User: The target is a thioredoxin-like fold domain-containing protein from the Asgard group, and the binder is an antibody Fv.

Target: MTDENGEETEAEDDSEKVEIILFKSDTCAFCPRAEEVLRQTIEDFDPGMFKITTYNVSEDPEKAEEFGVFALPTIIIGGMSVTGIPDPEMLLKMILGSKIGMRR

Starting design: VH: EVQLVESGGGLVQPGGSLRLSCAASGFPFNYMWMNWVRQAPGKGLEWVGEIKNKASGYTTHYAESVKGRFTISRDDSKNSLYLQMNSLKTEDTAVYYCARAQLVVSGFDEHVAIFDPWGQGTTVTVSS VL: DIVMTQTPLSLSVTPGQPASISCKSSQSLVASDGKSFLNWVLQKPGQSPQRLIYEASNRFSGVPDRFSGSGSGTDFTLKISRVEAEDVGVYYCMQGLTPVTFGQGTKLEIK

Co-folded model of the target and the binder:
């Protein structure tokens, strides 16, 4: 019965997740659209590939200062920022560049 | 508190070497692109070079005036930035600042939108 | 390298009067999305440089609204509508493309 069914040893956590950080606020008119573009851009990727964090600066203003965020919306991928409503191709470039730099 | 503190400046002979350090605290250093900027006595600001983060492959770029003589490195486990200066010349005499940059992508163009914070600077004097 | 040229290199201003600083770049600093790669930095006497203006016209938080930036392409201007004693220092324009380059600086003094 058990041919050791399964010993899927815990997969070595060798893959690093691409970290995506979104900064928004309660009053930011462009933030909903930026969020939508981000969601659409990543929806065809494996969800386990990403670590996604959202900060609302209305609730956590100190986080914006910690990350050097000076405009909203801001999306940070691999330490690179885009402000305003992003171009999907640019987000893809940032995602792919981050993954290559983080491999190992 | 977001902070940068340089150290390692001093007096050195032409042709000598010196290593500067920059200690970072209060922010996720491993995410940030880091820079060195210098200021000769009585002169303006001159960018020395940059080092990108791990996600960008730790890529470096240098001003032409220091290329081949200076090397920027970082140790993310120690929140530290370094500048190795070799073959020093009298014109390298300056206050050296480390600075945090956030790279902003506008269209397909990458640029530095801000240097903030800056360290207090460390003085390098190259004199015989 | 992109050359940044500031004029004047020195200003002496009576408190309460306006000041204007010009910065010209050797090539266009306009990105494909219309934003400008031009920033302004202030260095007060005895201090490290500090941020002032990004993308030609946007003030950083904490910067008084008497500071304004304008311009596009190769020609940019920083204006102070009413100079105060705390505004003394050296003002630099800076372009954010690699290699980053600064203007020569404009020293603002109170007379």
């Amino acid at each position: 019965m058990t041919d050791e069914n399964g010993e899927e040893t815990e997969a070595e956590d060798d893959s690093e997740k691409v970290e995506i950080i979104l900064f928004k606020s309660d009053t930011c008119a462009f933030c909903p659209r930026a969020e939508e573009v981000l969601r659409q851009t990543i929806e065809d990727f494996d969800p386990g590939m990403f670590k996604i964090t959202t900060y609302n600066v209305s609730e956590d203003p100190e986080k914006a200062e910690e990350f050097g965020v000076f405009a909203l919306p801001t999306i940070i991928i691999g330490g690179m920022s885009v402000t305003g409503i992003p171009d999907p191709e640019m987000l893809l470039k940032m995602i792919l560049g981050s993954k290559i730099g983080m491999r190992r | 508190e977001v902070q940068l503190v340089e150290s390692g400046g001093g007096l050195v002979q032409p042709g000598g070497s010196l290593r500067l350090s920059c200690a970072a605290s209060g922010f996720p250093f491993n995410y940030m692109w880091m820079n060195w900027v210098r200021q000769a006595p009585g002169k303006g600001l001159e960018w020395v070079g940059e080092i990108k983060n791990k996600a960008s492959g730790y890529t470096t770029h240098y001003a032409e005036s220091v290329k081949g003589r200076f090397t920027i490195s970082r140790d993310d486990s120690k929140n530290s930035l370094y500048l190795q200066m070799n073959s020093l010349k009298t014109e390298d005499t300056a206050v050296y600042y480390c600075a945090r940059a956030q790279l902003v992508v506008s269209g397909f163009d990458e640029h530095v939108a801000i240097f903030d914070p800056w360290g207090q600077g460390t003085t390098v004097t190259v004199s015989s | 390298d992109i050359v940044m040229t500031q004029t004047p290199l020195s200003l002496s201003v009576t408190p309460g009067q306006p000041a204007s600083i010009s910065c010209k770049s050797s090539q266009s600093l306009v990105a494909s999305d219309g934003k400008s790669f031009l920033n302004w930095v202030l260095q007060k006497p005895g201090q490290s440089p500090q941020r002032l203006i990004y993308e030609a016209s946007n003030r950083f938080s904490g910067v008084p609204d008497r500071f304004s930036g304008s311009g596009s392409g190769t020609d940019f201007t920083l204006k102070i509508s009413r100079v105060e004693a705390e505004d003394v220092g050296v003002y630099y324009c800076m372009q954010g493309l690699t290699p980053v380059t600064f203007g020569q600086g404009t020293k603002l003094e109170i007379k």

Where do they meet?

Expert: The site spans a helix end and loop (E65 to F70), a strand (M80 to T83) and a helical face bearing M90, K93 and M94. Target residues have no prefix, while H: and L: mark the antibody's heavy and light chains, each numbered sequentially. All structures and outcomes here are computed predictions, not laboratory measurements. Each trial is compared with the reference, the best design so far.

User: H:M32 in CDR-H1 rests against F67. Does binding survive H:M32->F intact?

Expert: Yes, and it is predicted to improve, so this becomes the reference. H:F32 keeps the F67 contact, while H:F108 loses E89. An aromatic ring probably fits against F67 better than flexible methionine does.

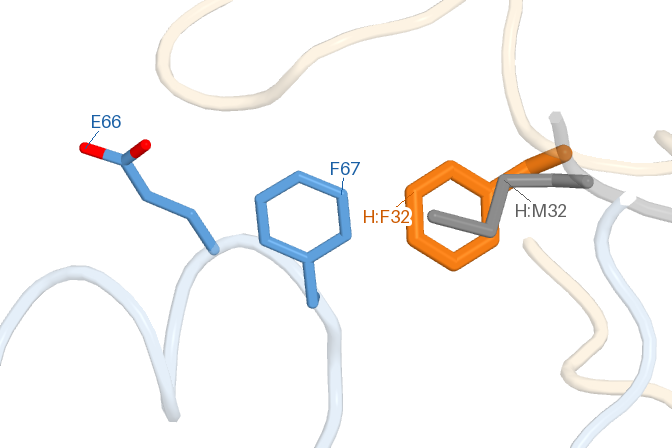
H:M32->F beside E66 and F67, with the old side chain gray, the new one orange and target residues blue. Throughout, dashed lines are the polar contacts of just the one model drawn; the description keeps to bonds found in a majority of the models.

User: Framework residue L:Y54 lies against F70. Does L:Y54->E improve or worsen binding?

Expert: It worsens predicted binding, so tyrosine stays. Glutamate only grazes F70, and its charge is probably a poor substitute for ring-against-ring packing.

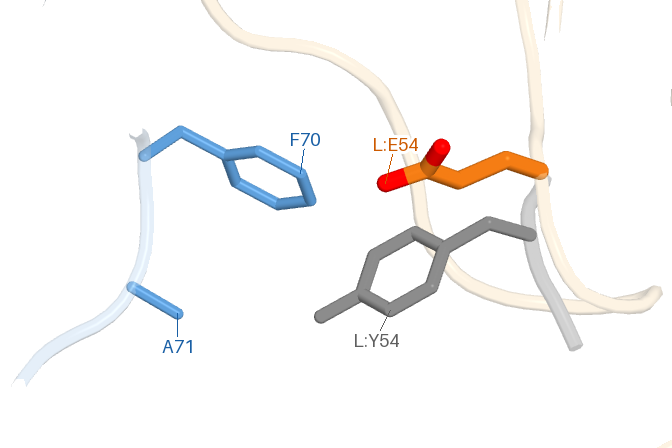
L:Y54->E beside F70 and A71.

User: H:A55 in CDR-H2 touches G78. How does H:A55->T change affinity?

Expert: Predicted affinity is about the same, and the reference stands. Threonine touches both G78 and S98, while H:Y31 stops packing against E19, so gain and loss may cancel.

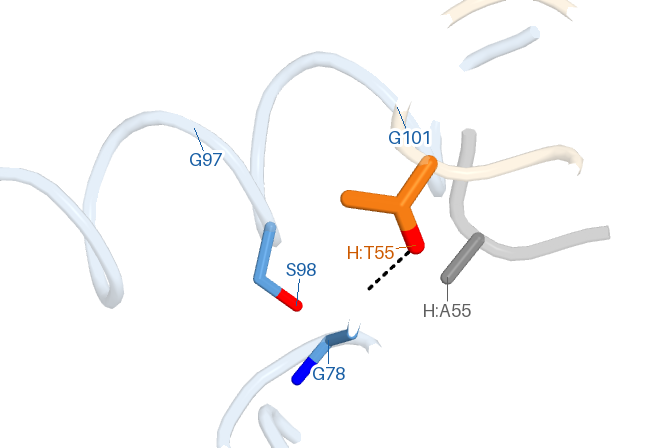
H:A55->T beside G78 and S98.

User: H:F32 contacts F67. True or false: the H:F32->T variant binds less tightly than the reference.

Expert: True, it is predicted to bind less tightly, so phenylalanine stays. Threonine makes no lasting target contact and is probably too short to reach F67.

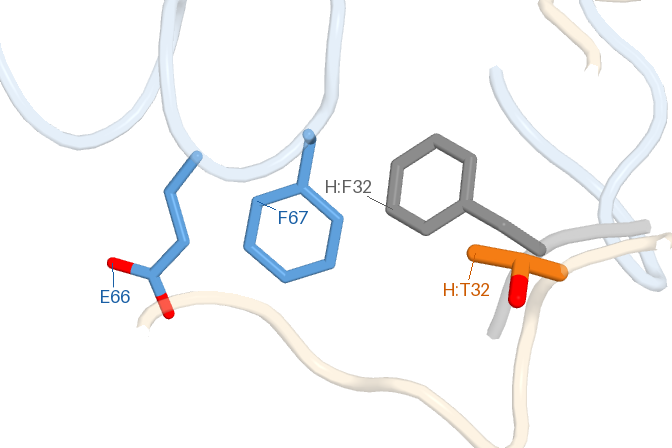
H:F32->T beside E66 and F67.

User: H:V105 in CDR-H3 nestles among M80, M90 and M94, and hydrogen-bonds to S81 backbone to backbone. Does binding survive H:V105->E intact?

Expert: No, it weakens in the prediction, so valine stays. Glutamate loses M80 but keeps the rest and adds a salt bridge to K93. The H:F108 backbone also bonds to K93, and H:H111 meets M80. Placing a charge among methionines likely costs more than these gains repay.

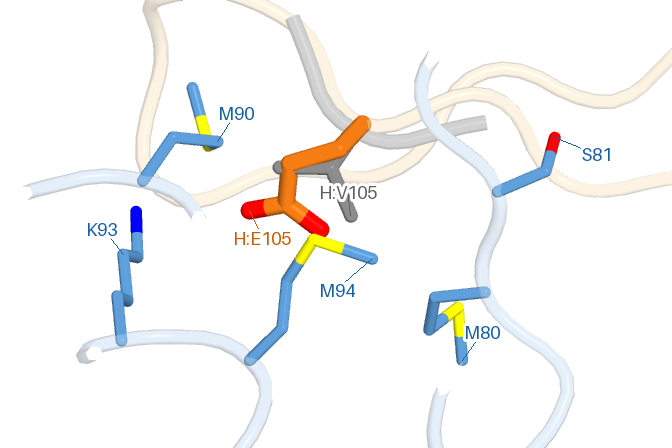
H:V105->E beside M80, M90, K93 and M94.

User: Its neighbor H:V104 only brushes F70 and S81. Can you tell me whether H:V104->K improves or worsens binding?

Expert: It worsens modelled binding and is dropped. Lysine hydrogen-bonds to T83, while H:H111 gains M80 and H:I114 gains F70. Those gains don't explain the decline, though valine may better support an extended backbone here.

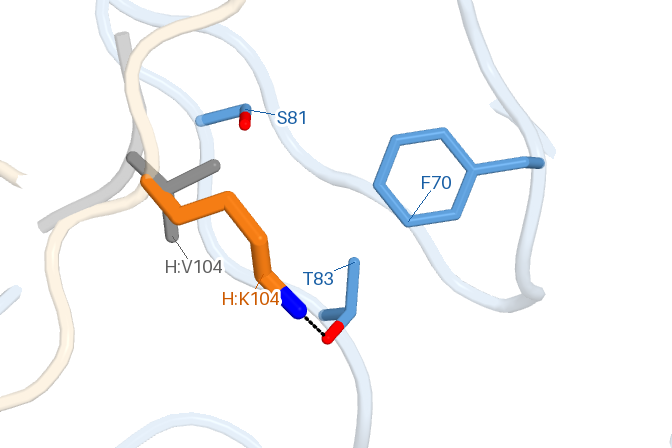
H:V104->K beside F70, S81 and T83.

User: H:R100 in CDR-H3 hydrogen-bonds to the E66 backbone. How does H:R100->Y change affinity?

Expert: It is expected to lower it sharply, so arginine stays. No reliable bound arrangement emerges. Tyrosine probably cannot reproduce arginine's bonding at the helix end, where exposed carbonyls favor a positive hydrogen-bond donor.

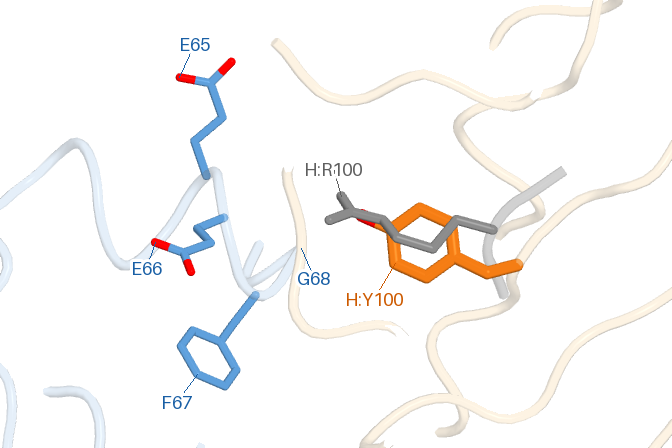
H:R100->Y beside E65 through G68.

User: H:F32 leans on F67, and H:G107 in CDR-H3 skims M90. True or false: combining H:F32->S and H:G107->R loosens binding.

Expert: True, predicted binding is far weaker, and neither is kept. The antibody cannot be placed with confidence. Losing the ring plausibly hurts, as with threonine, but the two mutations' effects cannot be separated.

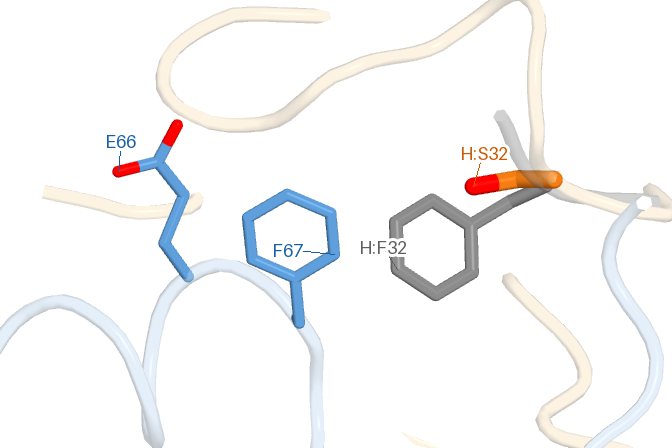
H:F32->S beside E66 and F67.

User: In CDR-H3, H:V104 lightly touches F70 and S81, and H:I114 grazes F70. Does binding survive H:V104->D with H:I114->R intact?

Expert: No, it is predicted to weaken, so both are dropped. Aspartate only brushes S81 and V82, and arginine still just grazes F70. Charges may suit this largely nonpolar patch poorly, but either mutation could be responsible.

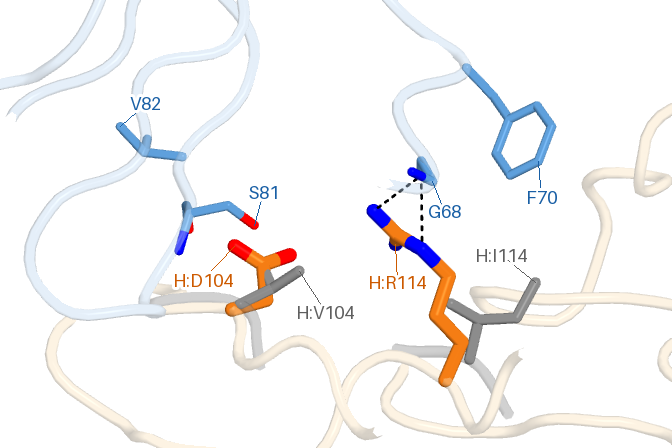
H:V104->D and H:I114->R beside F70, S81 and V82.

User: Back to H:R100 and its bond to the E66 backbone: does H:R100->K improve or worsen binding?

Expert: It worsens computed binding, so the reference holds. Lysine skims E65 through G68 without that bond, although H:H111 gains M80 and H:I114 gains F70. Positive charge alone seems insufficient without arginine's reach and flat hydrogen-bonding tip.

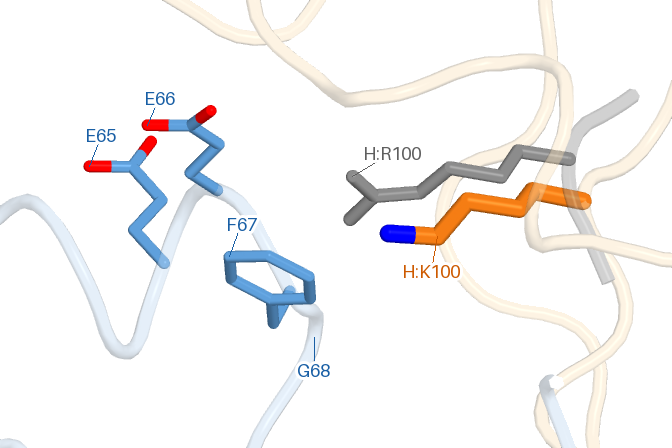
H:R100->K beside E65 through G68.

User: How does H:R100->A, at that same E66 contact, change affinity?

Expert: Predicted affinity falls steeply, and the mutation is discarded. There is no dependable model of the complex. Since a tiny side chain also fares badly, the missing arginine interaction is a likelier cause than crowding.

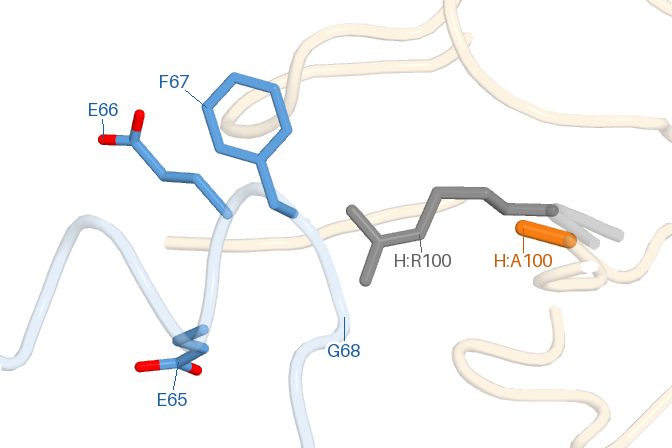
H:R100->A beside E65 through G68.

User: H:Q102 in CDR-H3 hydrogen-bonds to S81. True or false: the H:Q102->I variant binds less tightly than the reference.

Expert: False; it is predicted to bind far more tightly and becomes the reference. Isoleucine trades the hydrogen bond for packing against G68 and F70, while H:H111 settles against M80 and H:I114 against F70. Covering this nonpolar surface is probably worth more than a polar bond that competes with water.

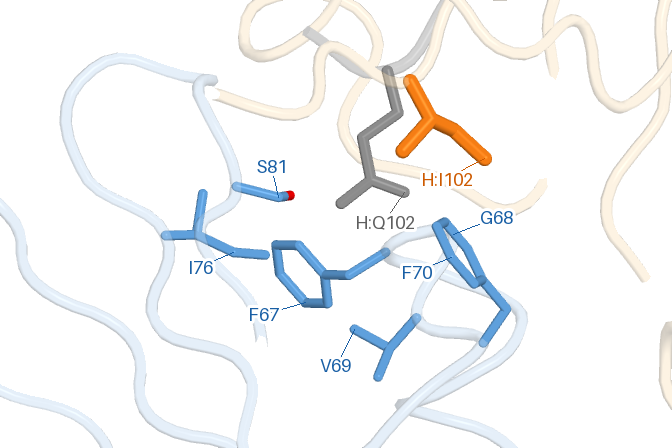
H:Q102->I beside G68, F70 and S81.

User: H:R100 now bonds to the backbones of E65 and E66. Does binding survive H:R100->L intact?

Expert: No, modelled binding weakens greatly, so arginine remains. The complex has no trustworthy arrangement. Leucine's side chain cannot donate hydrogen bonds, which likely matters more here than nonpolar bulk.

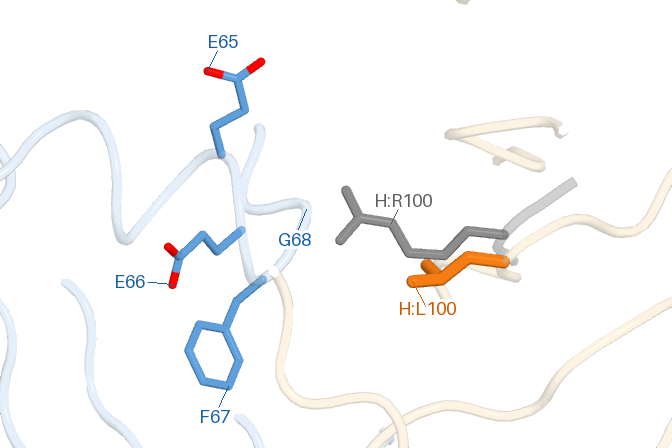
H:R100->L beside E65 through G68.

User: H:Y31 in CDR-H1 hydrogen-bonds to E19 and lies against E19, I21 and F67. H:L103 in CDR-H3 touches M80 and pairs backbones with S81. Does H:Y31->L with H:L103->V improve or worsen binding?

Expert: It improves predicted binding, and both enter the reference. H:L31 keeps only F67, while H:V103 retains M80 and the S81 bond. H:E110 replaces H:H111 against M80, and H:A113 replaces H:I114 against F70. The contacts don't clearly explain the gain. Valine may favor strand pairing, but neither mutation can be credited alone.

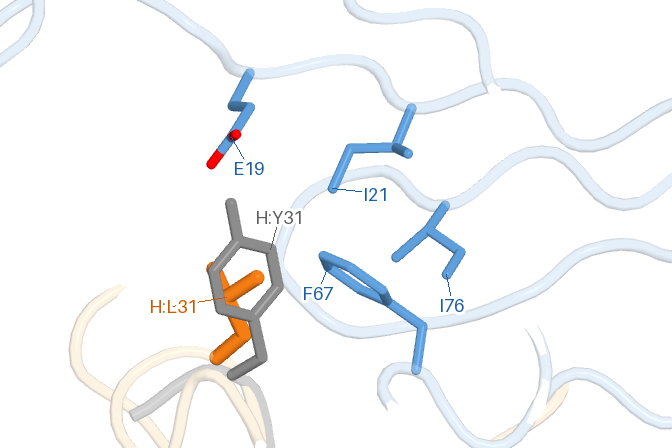
H:Y31->L beside E19, I21 and F67.

User: H:R100 still holds the E65 and E66 backbones. How does H:R100->H change affinity?

Expert: It is expected to lower it greatly and is not kept. Histidine has no persistent target contact, and H:L31 loses F67, though H:F108 gains E89. Histidine is probably too short to anchor the helix end.

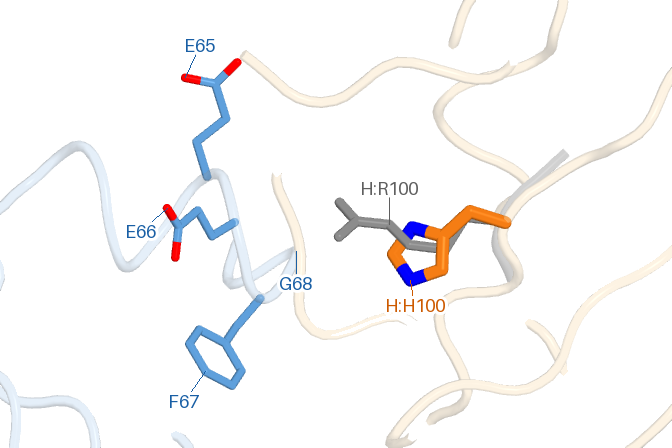
H:R100->H beside E65 through G68.

User: H:F32 sits against F67, and H:V103 meets M80 and the S81 backbone. True or false: H:F32->E with H:V103->H binds less tightly than the reference.

Expert: True, far less tightly in the prediction, so both are dropped. No convincing placement emerges. Both put polar groups against hydrophobic partners, a likely cause, though their shares are unknown.

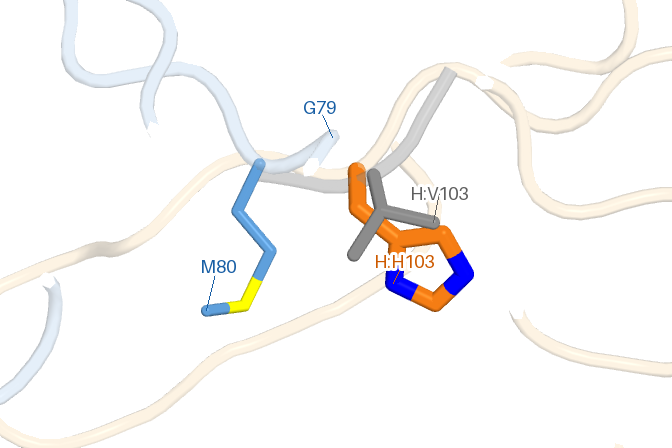
H:V103->H beside G79 and M80.

User: H:W33 in CDR-H1 also contacts M80. Does binding survive H:W33->V intact?

Expert: Yes, predicted binding is roughly equal, and the reference keeps tryptophan. Valine makes no stable target contact. The ring may be dispensable because CDR-H3 also covers M80.

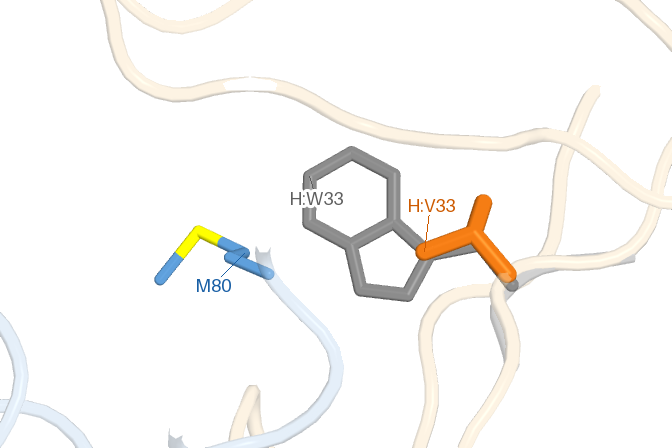
H:W33->V beside M80.

User: Which design comes out best overall?

Expert: The one carrying H:Y31->L, H:M32->F, H:Q102->I and H:L103->V. It is predicted to bind far better than the starting design, with a confidently modelled interface.

Final design: VH: EVQLVESGGGLVQPGGSLRLSCAASGFPFNLFWMNWVRQAPGKGLEWVGEIKNKASGYTTHYAESVKGRFTISRDDSKNSLYLQMNSLKTEDTAVYYCARAIVVVSGFDEHVAIFDPWGQGTTVTVSS VL: DIVMTQTPLSLSVTPGQPASISCKSSQSLVASDGKSFLNWVLQKPGQSPQRLIYEASNRFSGVPDRFSGSGSGTDFTLKISRVEAEDVGVYYCMQGLTPVTFGQGTKLEIK

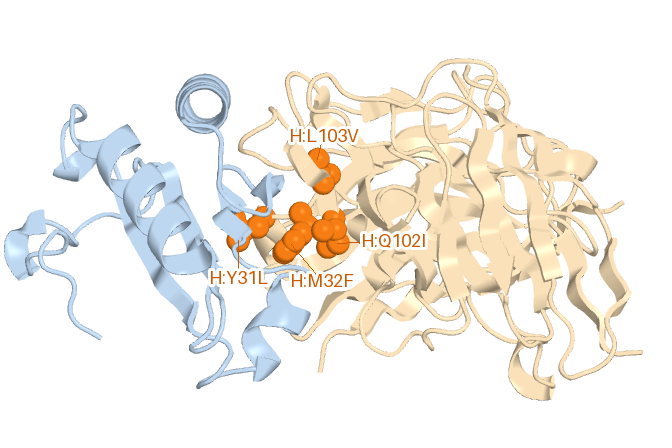
The whole final complex, with the target pale blue, the binder pale orange and side chains that differ from the start as orange spheres.

User: What does this target want from a binder?

Expert: The predictions favor arginine at H:100, bonded to the E65 and E66 backbones, alongside hydrophobic packing. That means phenylalanine at H:32 against F67, isoleucine at H:102 against G68 and F70, and tyrosine at L:54 against F70. They also favor compact nonpolar residues at H:103 and H:105, which pair with the S81 backbone and cover the methionines, although H:V103 is supported only together with H:L31.

H:33 tolerates valine and H:55 threonine, without gain. The predictions argue against replacing H:R100, even with lysine, against small or polar residues at H:32, and against charges at H:104, H:105 or L:54, even where a new hydrogen bond or salt bridge forms.